Interviewer: The target is a TerB family tellurite resistance protein from Cytophagales: MGWINTLFTNRSEKEHINKLVIIAHYEHIIDQEDILLLKQEIGYISLENKMVEVDKIRKNLPKTARERFNLVFFLVNSLMANGALSDRKEGIVARLLQVLDLSKEKAKELTSFLKLNIRNGLSMEDSFSRLGYLLEPSVYA

The starting nanobody, numbered sequentially along its chain, is: QVQLQESGGGLVQAGGSLRLSCAASGNISSFYVVGWYRQAPGKEREFVAAIFKSGSTSYADSVKGRFTISRDNAKNTVYLQMNSLKPEDTAVYYCASDAGDYWGQGTQVTVSS

Backbone model:
């Protein structure tokens, strides 16, 4: 019962991660070797191959700090499923987070902190209350 | 290869203060995050506070306003200043960073009522 609900609640996150990978690939933020690693590690990545309207896909990415955090937490947690998050995988995550308009430095801070929290058994809810501010839209003009 | 060593724990009366130290063997200015976690007997480890490379900080709700995390890059040390201590703050306190793979032994904080 809880496992089935977890599957249902994770469907939109999987779709959104796929959108991140598609955008990042078409904007040359990640390369084919990065995509192969992601496919190997988290299974649901599917690049359909064809030219896509990146601007339309980008409009459908989550916009609120909460939704963005859930997406990032799900991605990092998925990549840690079989162990520690290697430097290579951390680098890929940081590049994917550029699609969410995080600076390289903030993406590294967020990924590093999520790694620590997940390793220490903190839940998504506990992690959000401590990290959500990193995903708020920039107030810097 | 970076090692973190906690110190500064002890026994203190409720309402008292302690300052914990997390000394690093490497250059802490290169860490993206250093965090403090704690674990009481029979309980899950919980987050206490973190300081980021940018200088931003984060605190658990249970310690906001009482604890302050800070960093001294010249001494390669992160501090946790704990004020207005309560018996429920009794735990082993651990520091961790994005560079370390293993927890140290921690430092015991015991707050008597």

Designer: All structures and binding effects here are predicted from computer models, not measured.

Interviewer: Do S54T, D98G and D101L improve recognition of the target?

Designer: No, predicted recognition worsens sharply. Originally, S54 in CDR2 hydrogen-bonds to target E109. In CDR3, D98 rests against target S112 and makes a backbone hydrogen bond to K115, while D101 grazes R119. The variant has no reliable pose, so the cause is unclear.

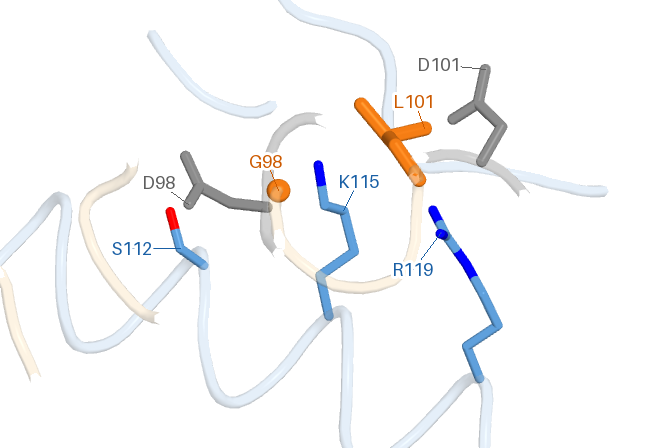
D98G and D101L, overlaid on the earlier pose near target S112, K115 and R119, with old side chains gray, new ones orange and target residues blue. In every panel, a dashed line is a polar contact in that particular model; the text counts only contacts that most of the models share.

Interviewer: What would you expect from Y32F with K53V?

Designer: Expect much weaker binding. Y32 in CDR1 lies against target K108 and E109, and K53 in CDR2 brushes E105 and E109. Losing a hydroxyl and a positive charge may suit this charged patch poorly, but the model cannot place the variant with confidence.

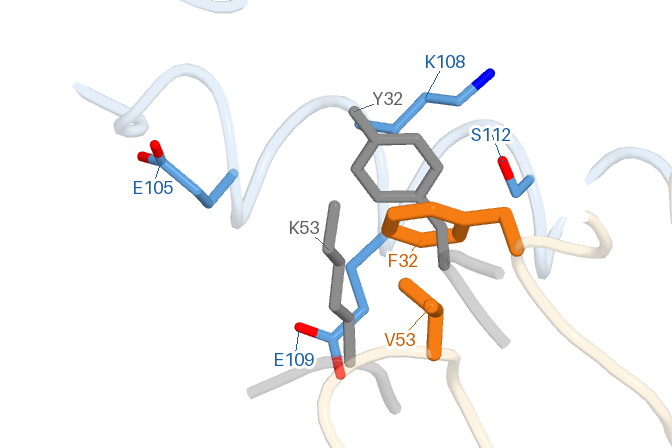
Y32F and K53V beside target E105, K108, E109 and S112.

Interviewer: What happens to affinity with S54Q, S97F and D98N?

Designer: Predicted affinity falls steeply, and no convincing complex forms. All three side chains grow or lose charge: S54 at target E109, D98 at S112 and K115, and CDR3's S97 at the edge of L116. Their effects cannot be separated.

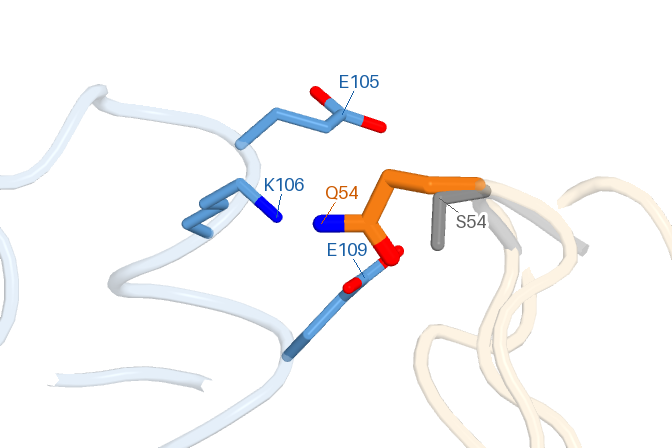
S54Q, overlaid on the earlier pose near target E105, K106 and E109.

Interviewer: With S58D and A96L, is binding tightened or loosened?

Designer: Tightened, according to the prediction. In CDR2, S58 only skims target F113 and R130, whereas D58 packs against R130 and hydrogen-bonds to the L131 backbone. A carboxylate plausibly suits a loop offering backbone amides and a nearby arginine. In CDR3, L96 keeps alanine's light touch on target L116 and also reaches N120. The pair shares the credit, and this becomes the best design so far.

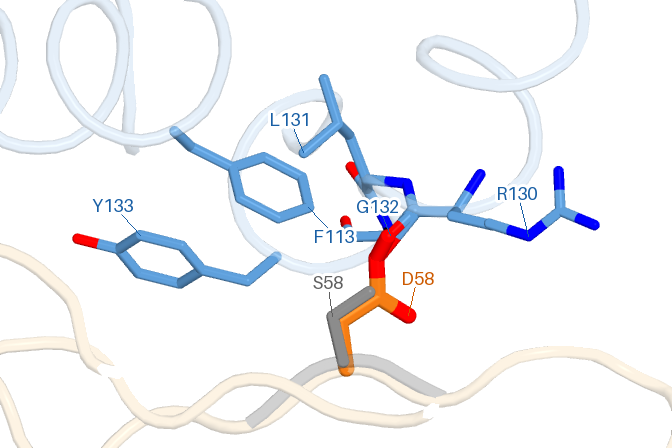
S58D beside target F113, R130 and L131.

Interviewer: Would you keep or drop a variant adding V33W and F52N?

Designer: Drop it; predicted binding suffers badly. V33 in CDR1 sits against target S112, F113 and L116, and F52 in CDR2 against E109, F113 and L131. The binder now docks differently: W33 contacts target F113, L116 and N120 and hydrogen-bonds to N117, while N52 hydrogen-bonds to N120. Those bonds apparently cannot replace the original hydrophobic fit.

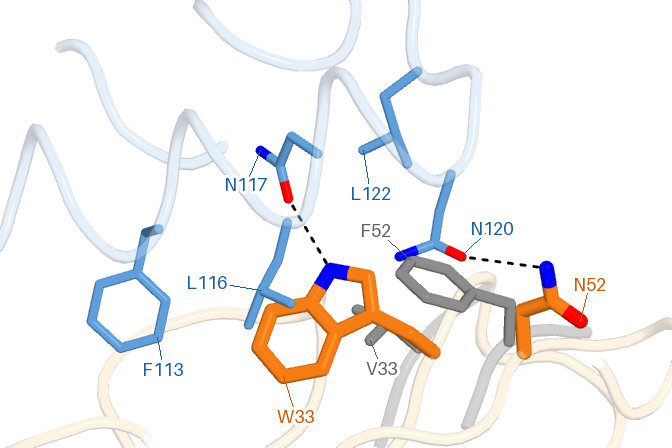
V33W and F52N near target F113, L116, N117 and N120, with the old binder overlaid on the new pose.

Interviewer: Do Y32Q and D58V improve recognition?

Designer: No; predicted recognition is about the same, so neither is carried forward. Position 32 moves from target K108 and E109 to S112. V58 trades the R130 and L131 contacts for packing on target F113, and binder S54 loses its backbone bond to E109. The new packing may offset the losses.

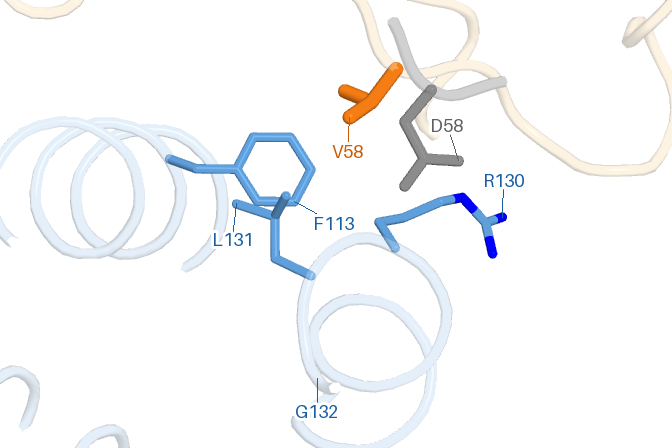
D58V beside target F113, R130 and L131.

Interviewer: What would you expect from S54R with S56D?

Designer: Expect far weaker binding, with no dependable pose. Arginine might seem a natural partner for target E109, but S54 already hydrogen-bonds to it at close range, and a long side chain may not fit. S56, also in CDR2, only grazes target Y133, and its new charge could be responsible too.

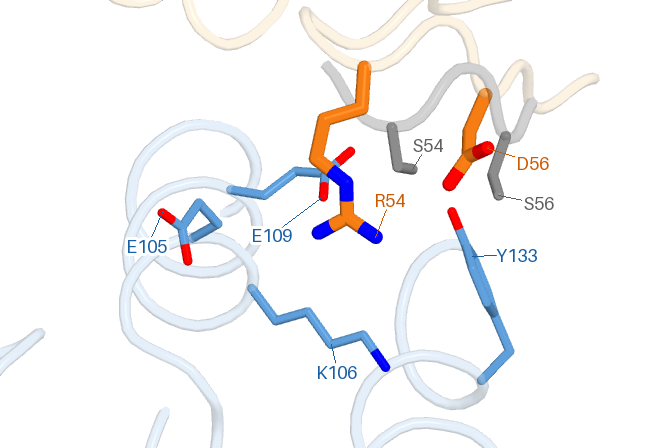
S54R and S56D near target E105, K106, E109 and Y133.

Interviewer: What happens to affinity with D58Y and Y59F?

Designer: Computed affinity drops heavily. The mutations remove the carboxylate at target R130 and L131, plus the hydroxyl of neighboring Y59, which lightly touches R130. Losing that polar attachment could matter, though the pose is too uncertain to show it.

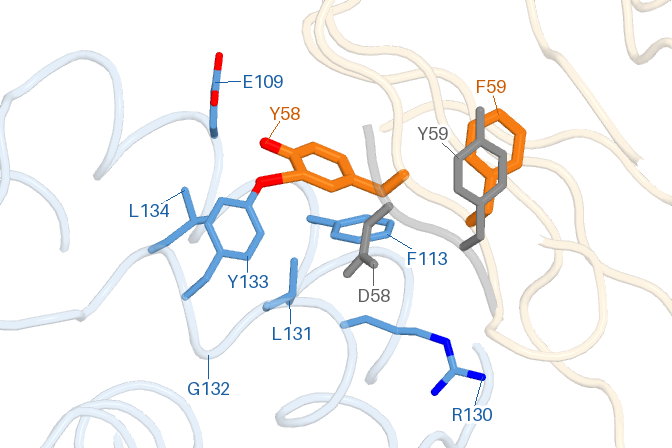
D58Y and Y59F near target F113, R130, L131 and Y133.

Interviewer: Do A50F, D58F and S97D tighten or loosen binding?

Designer: They loosen it greatly in the prediction, leaving no trustworthy pose. A50 in CDR2 already packs against target F113, so a ring there may crowd it. F58 also gives up the aspartate's hydrogen bond, and D97 adds charge where serine brushes target L116 and R119.

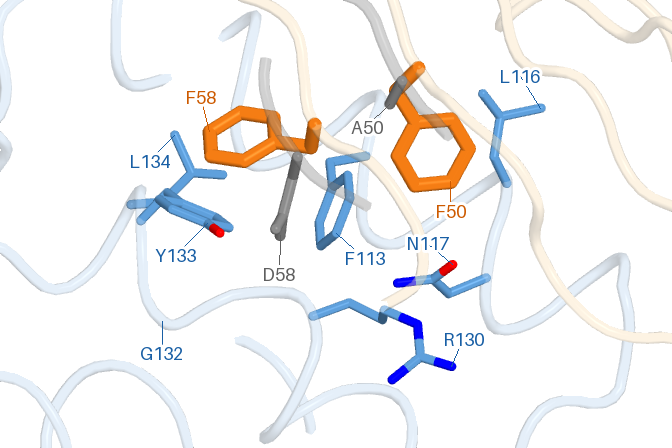
A50F and D58F near target F113, L116, R130 and Y133.

Interviewer: Would you keep Y32K with G100A?

Designer: Drop it; predicted binding suffers severely, and the docking is unresolved. Lysine replaces a ring lying against target K108 and E109, and might be repelled by the former. Alanine could also restrict CDR3 where G100 skims target R119.

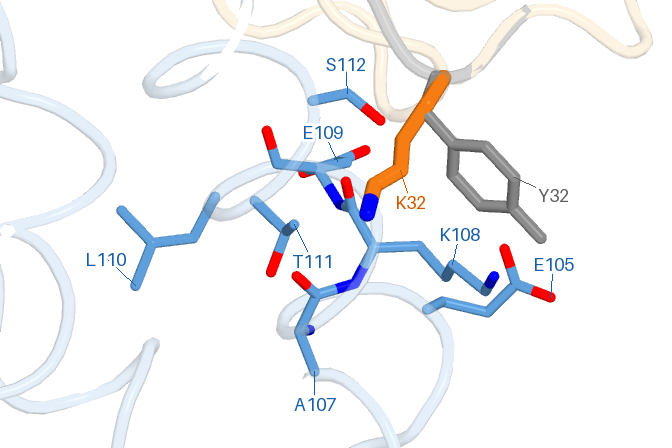
Y32K, overlaid on the earlier pose near target K108, E109 and S112.

Interviewer: Do Y32D, A99K and Y102G improve recognition?

Designer: Yes, predicted recognition improves, making this the best design so far. D32 only grazes target K108 and S112, giving up the tyrosine's packing. In CDR3, position 99 has no steady contact before or after, while G102 newly brushes target N120.

The pose shifts. Binder Y37 gains packing on target N117, D58 gains a hydrogen bond to S129, and E44 approaches the like-charged D126. Binder V33 loses contact with target F113, F47 with R130, and S54 loses its backbone bond to E109. Removing the tyrosines may let the binder settle better, but no single mutation is isolated.

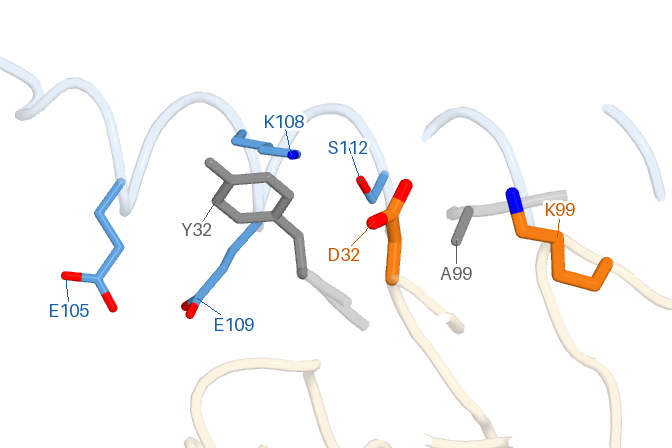
Y32D and A99K, with target E105, K108, E109 and S112.

Interviewer: What would you expect on adding F52W, S97K and G102S?

Designer: Expect much weaker binding; no credible pose emerges. Tryptophan may be too large where F52 meets target E109, F113 and L131. S97 now makes a backbone hydrogen bond to target R119, which could repel a lysine, and serine reduces flexibility at G102, beside target N120.

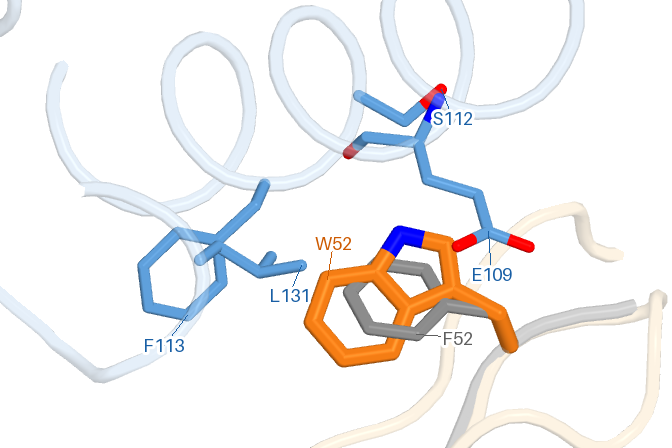
F52W, overlaid on the earlier pose near target E109, F113 and L131.

Interviewer: What happens to affinity with D58Y, Y59K and S97Y?

Designer: Predicted affinity falls. Y58 packs against target L131 and L134 but forfeits the aspartate's hydrogen bonds to S129 and the R130 backbone. K59 still just touches target R130, and Y97 retains the backbone bond to R119. Binder W103 loses its bond to the target's N120 backbone. The lost hydrogen bonds probably outweigh the added packing.

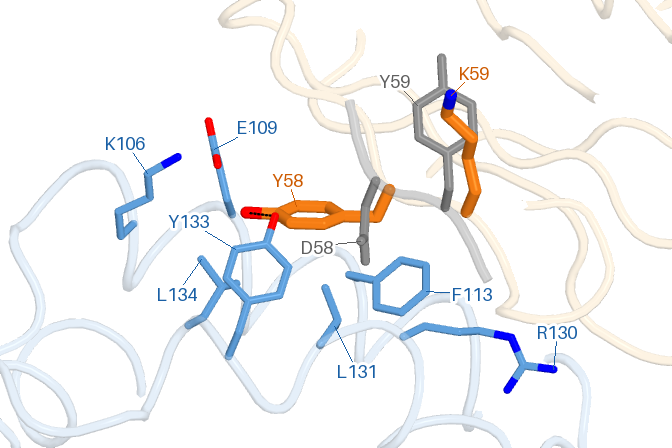
D58Y and Y59K near target R130, L131 and L134.

Interviewer: With F52I, L96W and D98S, is binding tightened or loosened?

Designer: Loosened drastically in the model, which finds no secure pose. Isoleucine removes the ring beside target F113, and tryptophan may overfill the space where L96 now packs against target L116 and N120. D98 bonds to target R119 through its backbone, so serine's effect is less obvious.

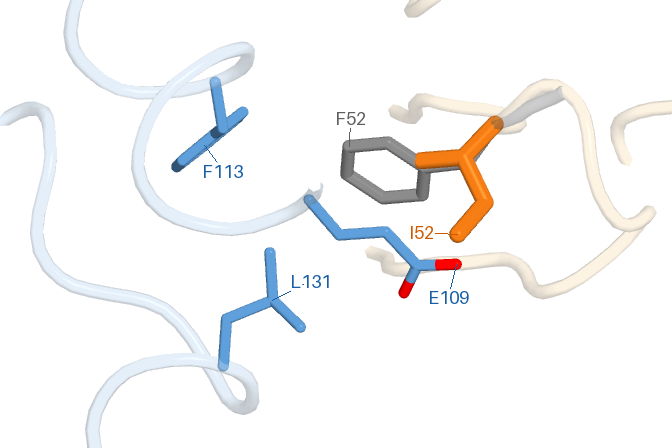
F52I, overlaid on the earlier pose near target E109, F113 and L131.

Interviewer: Would you keep D58Q, S97D and G100E?

Designer: Drop them; predicted binding suffers greatly. Q58 packs against target R130 and L131 without the aspartate's hydrogen bonds. D97 loses the backbone bond to target R119 and merely grazes L116, while E100, like the glycine, only brushes R119. Binder Y37 loses packing on target N117, and W103 its bond to N120.

There are gains: binder F47 and Y59 engage target R130, K99 forms a salt bridge with D87, and E44 moves away from D126. They apparently fail to compensate.

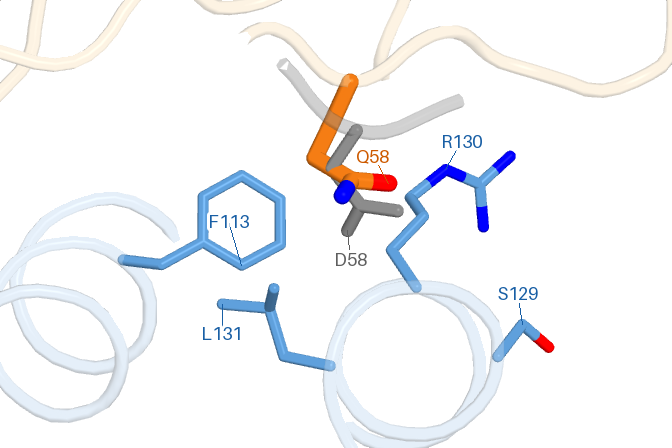
D58Q beside target F113, S129, R130 and L131.

Interviewer: Which design is best overall?

Designer: The one carrying Y32D, S58D, A96L, A99K and Y102G. It is predicted to bind far better than the start, with moderate confidence in the interface: QVQLQESGGGLVQAGGSLRLSCAASGNISSFDVVGWYRQAPGKEREFVAAIFKSGSTDYADSVKGRFTISRDNAKNTVYLQMNSLKPEDTAVYYCLSDKGDGWGQGTQVTVSS

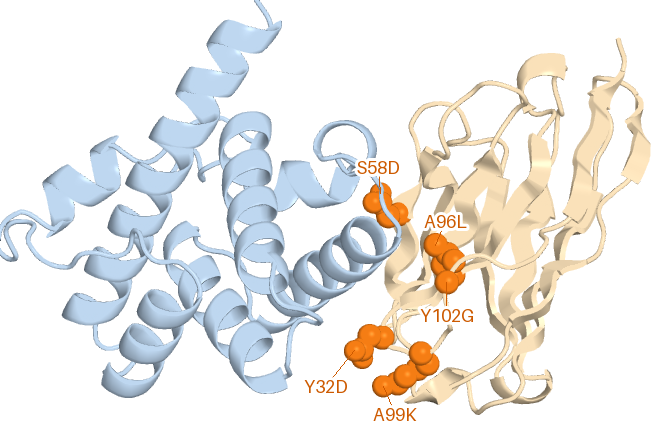
The final complex, with the target pale blue, the binder pale orange and the mutated side chains as orange spheres.

Interviewer: What does this target want from a binder?

Designer: The predictions favor hydrophobic cover for target F113 and L116, from binder F47, F52 and L96 and the compact V33 and A50. Framework Y37 and W103 combine packing with hydrogen bonds to target N117 and N120.

Around that core, they favor a small hydroxyl at binder 54 for target E109, an aspartate at 58 for the S129 to L131 loop, and the backbone at 97 and 98 within reach of R119. Valine at 58 is tolerated in the earlier pose, and neither 32 nor 102 needs a tyrosine.

They disfavor variants that replace F52 or S54, add bulk at 33 or 50, put a ring at 58 or a charge at 97. Since those mutations all come in combinations, each warning is an inference.